# Side-chain changes in a nanobody modeled against N-formylglutamate amidohydrolase

The starting design was a 120-residue nanobody (VHH) set against a patch of loops and strands on bacterial N-formylglutamate amidohydrolase.

Target: MSARWVITCEHGGNDIPGAFAPMFYDAEAQRALDSHRGWDPGALELYHLLAPMADFSHAATVSRLLVELNRSLHHPELFSKFTGGLSDKEKALVLEKYYTPYRKKVESAIKQFIEEGHKVYHLSIHSFTPVLAGKVRNADIGLLYDPARQLEKDLCNYWKSIFQKLIPEVRLRFNYPYKGTDDGFTTYLRTQFTVHYAGIEFELNQEWANDQQANDIIYRSVKELKQLNI

Starting nanobody: EVQLVESGGGLVQAGGSLRLSCAASGFTIPGSLNTWYRQAPGKEREWVAAIRRRGSTYYADSVKGRFTISRDNSKNTVYLQMNSLKPEDTAVYYCNVERIRGNDDVIEYWGQGTQVTVSS

Predicted structure:
């Protein structure tokens, strides 16, 4: 069973479409949009570097403060405090234009690869703030996966071994700073594809955001991971 | 056996300065996360400043611009330079070192703490 590689980036930018711009005019909203709350600094640049190695790739640049692509439809934080003034109709329009097309496009590509007899390795590219709520996060890289899924466990173990070879001093942790089984896009996709799908959320510490040397090491790690033909 | 020894605490008037030191033995500081915490009477312990392996520094808002964390790898020591001290900085200051062993073993070491008292 040959592998197909899917690379995505859910938080690539902090864009607010013009129709919703008035919700974000005040200074608090602008500060949030310009911070880690609005997007994942460095993630889109890393995504673009990795995307040519993928069989399918897709990224979003609409701010997570408009709608959170990495949460389920019933999650209380699907919409942010800044979109609290939107009507139910306006929220439905946001979902129709930004949420549903993004998630369905990725899901359809995965479904097609599996129906063609492939297994799918999905790398979801994210970054995390070095300090959150007074807690300093002791990691350079997080690999977020479901430990009950053997395909994901094996992939993460191989990937960690490759990183240890390429940069022995790297602080790489499993299921940190978040758990791969938390609510999110990969968790949803696991419910749709019970076999032949491995979804890994790759979390880069924003201390490394836009660091060319770090990006080159990560690129090489994915290239070597693919060359294992697992 | 790992040991962390803090020093440099004491009594100082508001507006004054102190420099805290945390000397490590039994392991090397450059491979770890080094954090200063403080705890005032009747309050929860709070983080103050941190220095990561690459040398990046982070500060709590209440001390930003007044405190500086640094590390001297040759002396295996972490420092906290505290300037423009205020009575609200009065606390026991603790050095913390976080290491990762093997794949996922996180091990923390704490110093004994050093008292800083800022009189008005």
């Amino acid at each position: 069973m040959s592998a197909r590689w899917v690379i995505t980036c859910e938080h690539g930018g902090n864009d607010i479409p013009g129709a919703f711009a008035p919700m974000f005019y005040d200074a608090e909203a602008q500060r949030a949009l310009d911070s880690h709350r609005g997007w994942d600094p460095g993630a889109l640049e890393l995504y673009h570097l990795l995307a040519p190695m993928a069989d399918f790739s897709h990224a979003a640049t609409v701010s997570r403060l408009l709608v959170e692509l990495n949460r389920s439809l019933h999650h209380p934080e699907l919409f942010s405090k800044f979109t609290g003034g939107l009507s139910d109709k306006e929220k439905a329009l946001v979902l129709e234009k930004y949420y549903t097309p993004y998630r369905k496009k990725v899901e359809s590509a995965i479904k097609q690869f599996i129906e063609e007899g492939h297994k799918v390795y999905h790398l979801s590219i994210h970054s995390f703030t070095p300090v959150l709520a007074g807690k300093v996060r002791n990691a350079d890289i997080g690999l977020l996966y479901d430990p009950a899924r053997q395909l994901e466990k094996d992939l993460c173990n191989y990937w960690k071994s490759i990183f240890q070879k390429l940069i022995p001093e790297v602080r790489l942790r499993f299921n940190y700073p978040y758990k791969g089984t938390d609510d999110g896009f990969t968790t949803y996709l696991r419910t749709q594809f019970t076999v032949h799908y491995a979804g890994i959320e790759f979390e880069l510490n924003q201390e490394w955001a836009n660091d060319q040397q770090a990006n080159d090491i990560i690129y090489r790690s994915v290239k070597e991971l693919k060359q294992l033909n697992i | 056996e790992v040991q962390l020894v803090e020093s440099g605490g004491g009594l100082v008037q508001a507006g004054g300065s102190l420099r805290l030191s945390c000397a490590a033995s039994g392991f090397t500081i450059p491979g770890s996360l080094n954090t200063w915490y403080r705890q005032a009477p009747g309050k929860e312990r709070e983080w103050v400043a941190a220095i990561r392996r690459r040398g990046s520094t982070y500060y709590a808002d209440s001390v930003k611009g007044r405190f500086t964390i640094s590390r001297d790898n040759s002396k295996n020591t972490v420092y906290l330079q505290m300037n423009s001290l205020k009575p609200e900085d009065t606390a026991v200051y603790y050095c913390n070192v976080e290491r990762i062993r093997g794949n996922d073993d996180v091990i923390e070491y704490w110093g004994q703490g050093t008292q800083v008292t800022v009189s008005s």

All complexes were modeled, and all binding outcomes were predicted rather than measured. Numbering runs sequentially along each chain, not by an antibody scheme.

Binder L33, W47, A50 and Y58 rested on the target loop spanning P130 to N138. In CDR2, R52 formed salt bridges with target D140 and E207, while CDR3 reached target N138, K160, R171 and R173. Each mutant was built on the current lead, initially this design.

## 1. L33F, R54G and S56A

Binder L33 lay against target V136 and N138, R54 against target W208, and S56 hydrogen-bonded to target E207. With these changes, binding was predicted to be far poorer. No reliable pose emerged. Crowding by phenylalanine or loss of the CDR2 contacts could have been responsible.

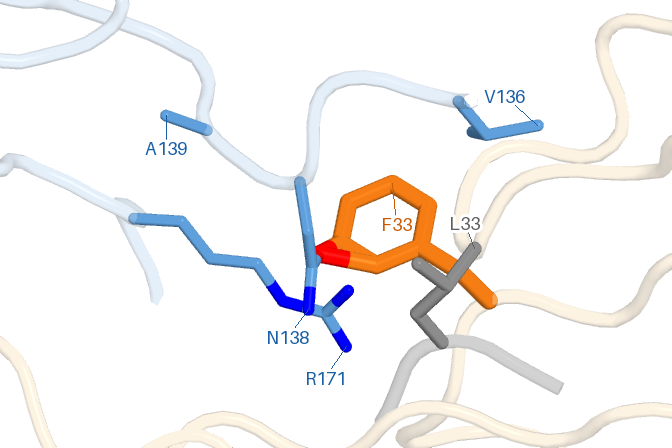
L33F near target V136, N138, A139 and R171, with the old side chain gray, the new one orange and target residues blue. Each close-up shows one of several predicted models, with close polar atoms joined by dashes; a bond that most other predictions lack is treated as absent in the text.

## 2. Y58D, I100R and D104T

Binder Y58 contacted target P130 and V131 and hydrogen-bonded to E207. I100 rested on target R171 and R173, while D104 grazed target K160, R173 and F174. The model marked this mutant as a much weaker binder and could not place it confidently. Repulsion was plausible, with D58 near a target glutamate and R100 near target arginines.

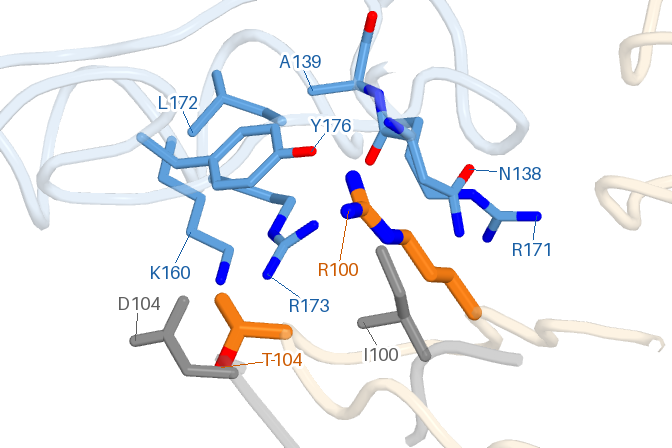
I100R and D104T, overlaid on the earlier design's pose, near target K160, R171 and R173.

## 3. R54A, I100V and D104R

Binder R54 touched target W208, I100 touched target R171 and R173, and D104 sat at the margin. With these changes in place, the binder was predicted to fall far behind the current lead. Its pose was uncertain. The shorter side chains may have sacrificed packing, and R104 brought positive charge toward an already basic surface.

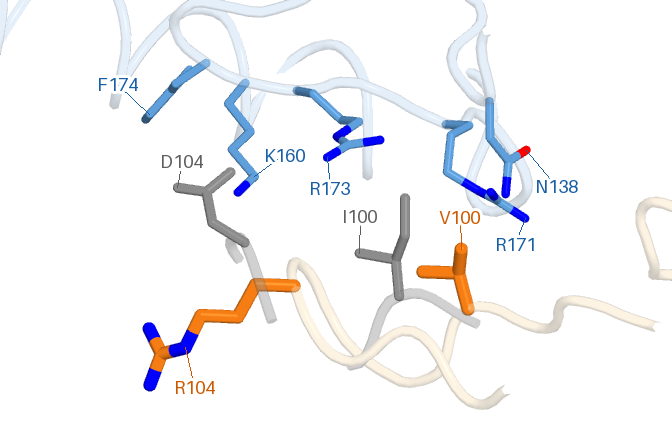
I100V and D104R near target K160, R171, R173 and F174.

## 4. L33Y and V106M

Binder L33 sat on target V136 and N138, and V106 only brushed target R173. The changes severely compromised predicted affinity, leaving no dependable pose. Together with mutant 1, this suggested little room for a ring at position 33, although neither mutant tested that alone.

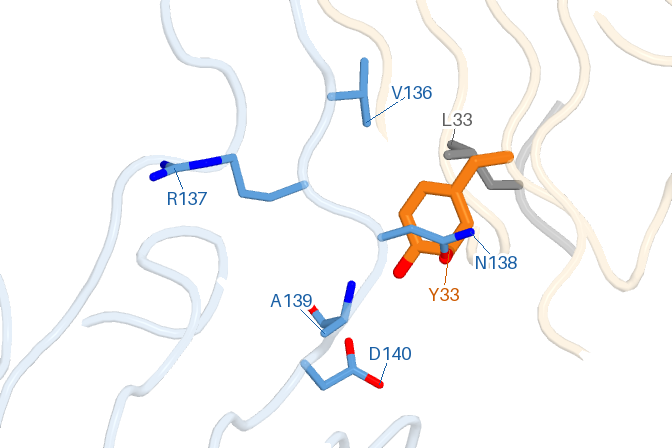
L33Y near target V136, R137, N138 and D140.

## 5. A50G and S56D

Binder A50 touched target V136, and S56 hydrogen-bonded to target E207. If both were changed, the model indicated, binding would be far poorer. No convincing complex formed. Glycine removed a packing methyl group, and aspartate probably set one carboxylate against another.

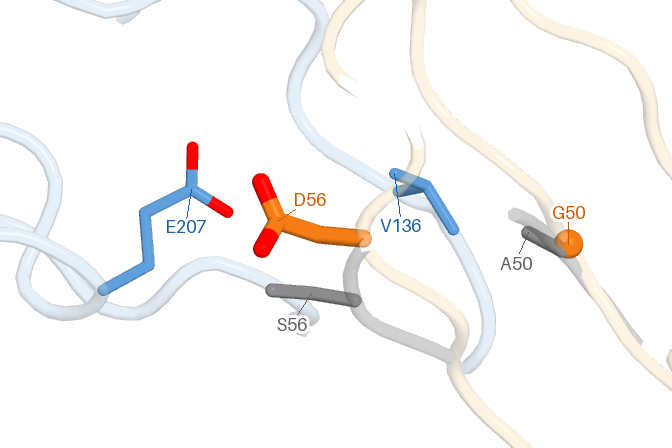
S56D and A50G with target V136 and E207.

## 6. R53K and E98N

Binder R53 paired with target D140 and hydrogen-bonded to the E169 backbone, but lay near the like-charged target R171. E98 hydrogen-bonded to target N138. These changes made the binder much weaker in the prediction, with no settled pose. Lysine retained the positive charge with fewer hydrogen-bonding options, though losing E98 may have mattered as much.

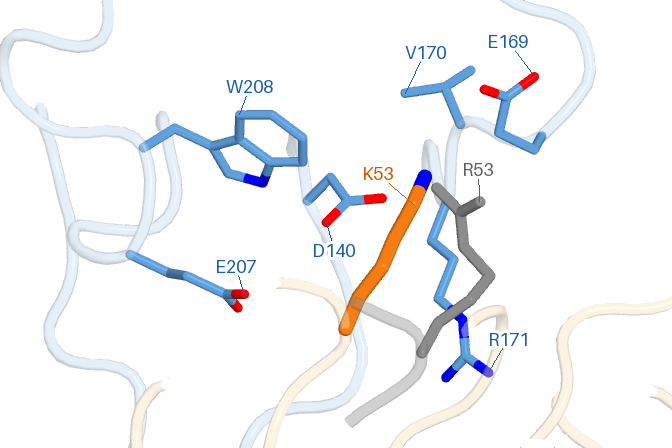
R53K near target D140, E169 and R171.

## 7. R54A, N103G and D104S

Binder R54 lay on target W208, N103 hydrogen-bonded to target K160, and D104 made only glancing contact. So altered, the binder was expected to underperform the current lead by a wide margin. It could not be positioned reliably. Lost W208 packing or a floppier CDR3 might explain this.

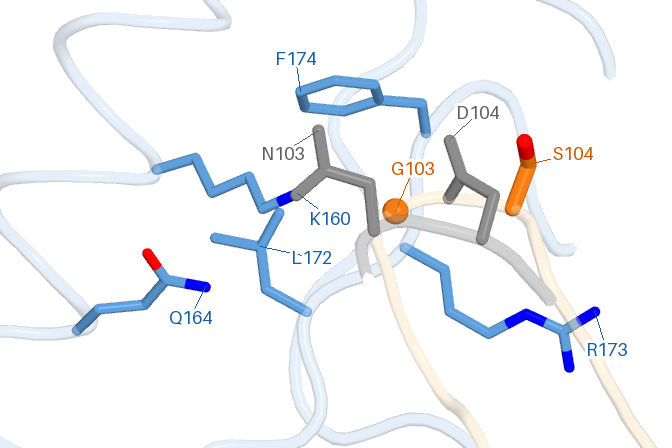
N103G and D104S near target K160, R173 and F174.

## 8. A50M and Y58I

Binder A50 met target V136, while Y58 covered target P130 and V131 and bonded to E207. The pair sharply reduced computed affinity and gave no trustworthy pose. Methionine may have overfilled a small space, and isoleucine lacked tyrosine's ring and hydroxyl.

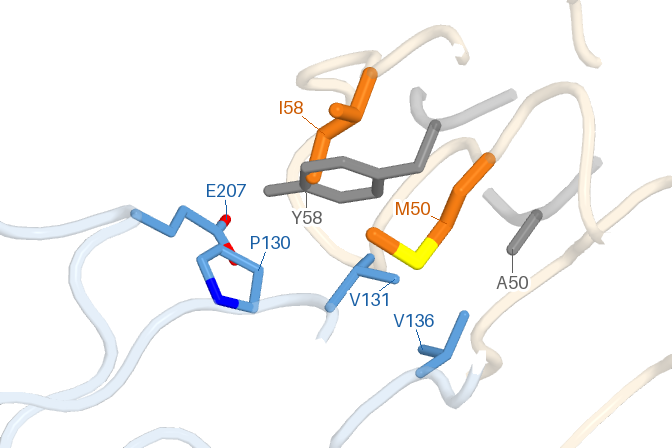
Y58I and A50M with target P130, V131, V136 and E207.

## 9. I100Y and N103A

Binder I100 rested on target R171 and R173, and N103 hydrogen-bonded to target K160. With both changed, binding was predicted to be better, and this mutant became the current lead.

Y100 lay along target R171, L172 and R173 and hydrogen-bonded to the L172 backbone. A103 gave up the K160 bond but nestled against target L172, R173 and F174, making a main-chain hydrogen bond with F174. Binder V106 also settled onto target R173. An aromatic ring suits flat arginine groups, and a small neighbor probably let CDR3 approach the strand, but the two effects were not separated.

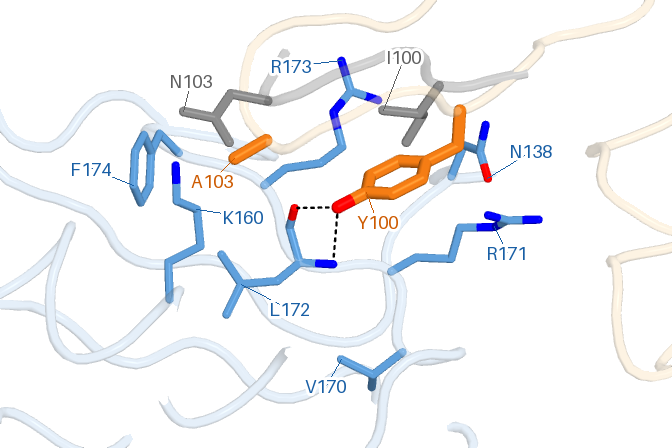
I100Y and N103A with target K160, R171, L172, R173 and F174.

## 10. R52L and R53E

Binder R52 formed salt bridges with target D140 and E207 and hydrogen-bonded to the R137 and A139 backbones. R53 lay between target D140 and R171. The model rated the mutant's binding about the same, so the current lead was kept.

L52 only skimmed target V136 and E207. E53 gained a salt bridge to target R171 but faced the like-charged D140. The contacts did not readily explain why losing R52's network was tolerated.

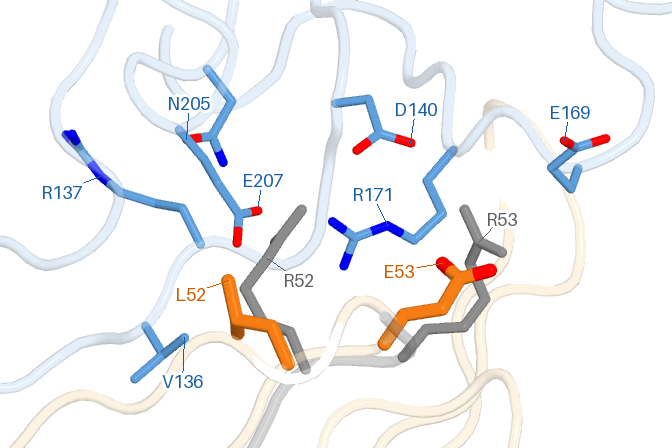
R52L and R53E near target V136, D140, R171 and E207.

## 11. R53H, S56T and I107T

Binder R53 paired with target D140 while pressing on R171, S56 hydrogen-bonded to target E207, and I107 had no persistent contact. With these changes in place, the binder was predicted to far outbind the current lead, which it replaced.

H53 hydrogen-bonded to target D140 and lay against R171. Being mostly uncharged, histidine may have suited a spot between opposite charges. T56 kept the bond to target E207 and packed against it, while T107 stayed off the target. Binder R54 gained a salt bridge to target E207, and Y58 reached target V136. No single change could be credited.

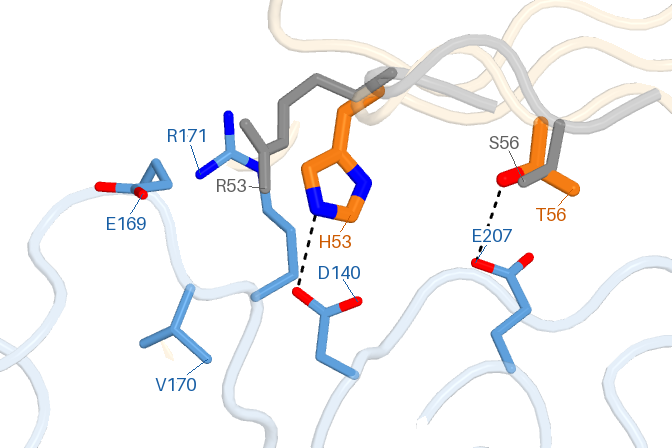
R53H and S56T with target D140, E169, R171 and E207.

## 12. R54N and Y100T

Binder R54 engaged target E207 and W208, and Y100 lay along target R171 to R173. The changes lowered predicted affinity and were not kept.

N54 scarcely reached target D140 and E207, and T100 left the strand to hydrogen-bond with target N138. Binder E98 switched its salt bridge from target K135 to R173, while R52 and T56 lost hydrogen bonds to target R137 and E207, respectively. The shorter side chains probably loosened both ends of the interface.

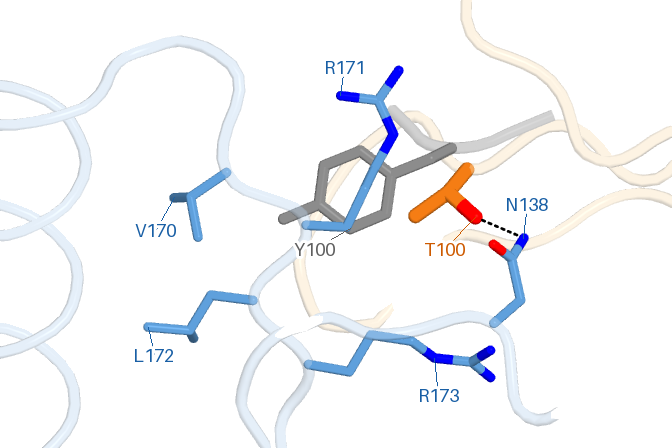
Y100T near target N138, R171, L172 and R173.

## 13. H53K, E98Y and A103V

Binder H53 bonded to target D140, E98 to target K135 and N138, and A103 fitted against target L172 to F174. If all three were changed, binding was expected to be far poorer. No credible pose was found. Lysine restored positive charge beside target R171, tyrosine removed a salt bridge, and valine may have crowded the strand.

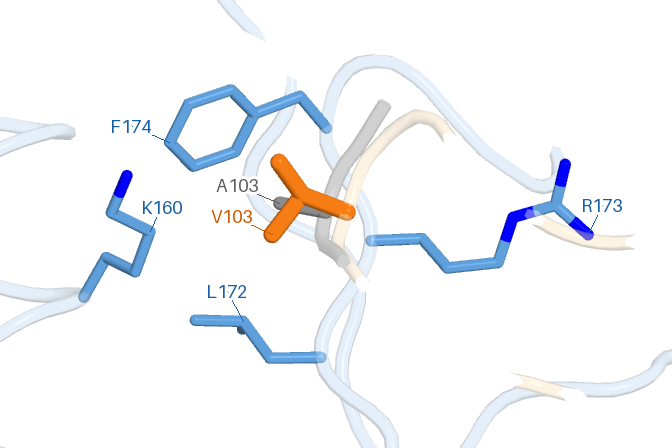
A103V near target K160, L172, R173 and F174.

## 14. A50G, Y58V and G102K

Binder A50 touched target V136, Y58 spanned target P130, V131, V136 and E207, and G102 grazed target L172. The prediction classed this mutant as binding far worse.

Neither G50 nor K102 held a steady contact. V58 reached only target V131 and V136, and binder R54 lost its salt bridge to target E207. Thinner packing and weaker anchoring to that glutamate were likely causes.

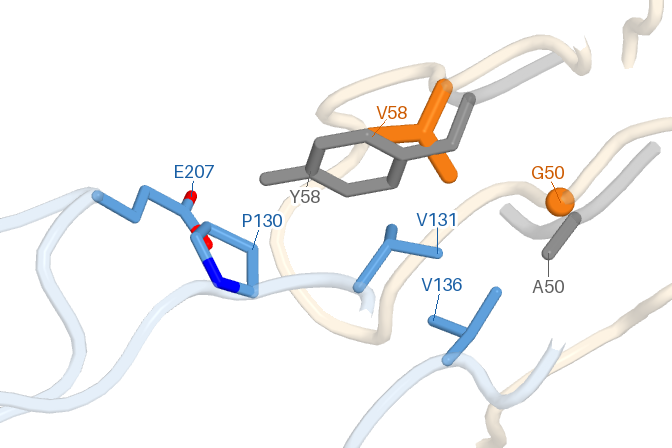
Y58V and A50G with target P130, V131, V136 and E207.

## The final design and the target's preferences

Mutant 11 was the best overall, carrying R53H, S56T, I100Y, N103A and I107T. It had a confidently modeled interface and was predicted to bind far better than the starting design.

Final nanobody: EVQLVESGGGLVQAGGSLRLSCAASGFTIPGSLNTWYRQAPGKEREWVAAIRHRGTTYYADSVKGRFTISRDNSKNTVYLQMNSLKPEDTAVYYCNVERYRGADDVTEYWGQGTQVTVSS

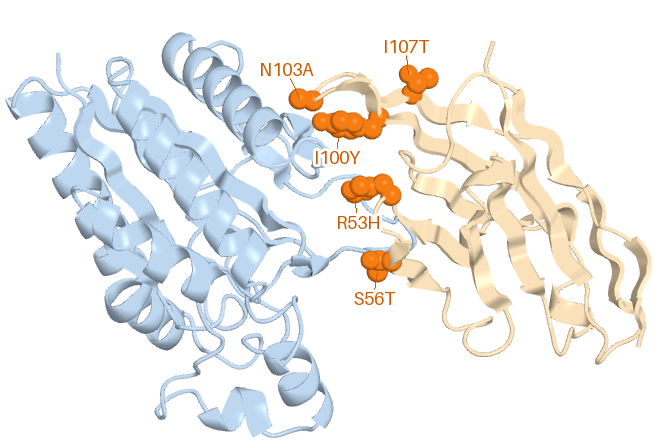
The whole final complex, with the target pale blue, the binder pale orange and side chains differing from the start as orange spheres.

Because changes came in groups, preferences at single positions remained inferences. On the target loop around V131 and V136, the predictions favored binder L33, A50 and Y58 alongside the untested W47, with acidic E98 meeting target K135 and N138. Around target D140 and E207, they favored hydrogen-bonding H53, T56 and Y58 and a long, basic R54. Binder R52 made extensive contacts but proved replaceable alongside R53E. Along target R171 to F174, they favored aromatic Y100 and compact A103, both bonding to the backbone.

The predictions argued against rings at binder position 33, resizing A50, shortening R54 or Y100, and replacing Y58 or E98. They also disfavored added acids beside target E207 and added positive charge facing target K160, R171 and R173.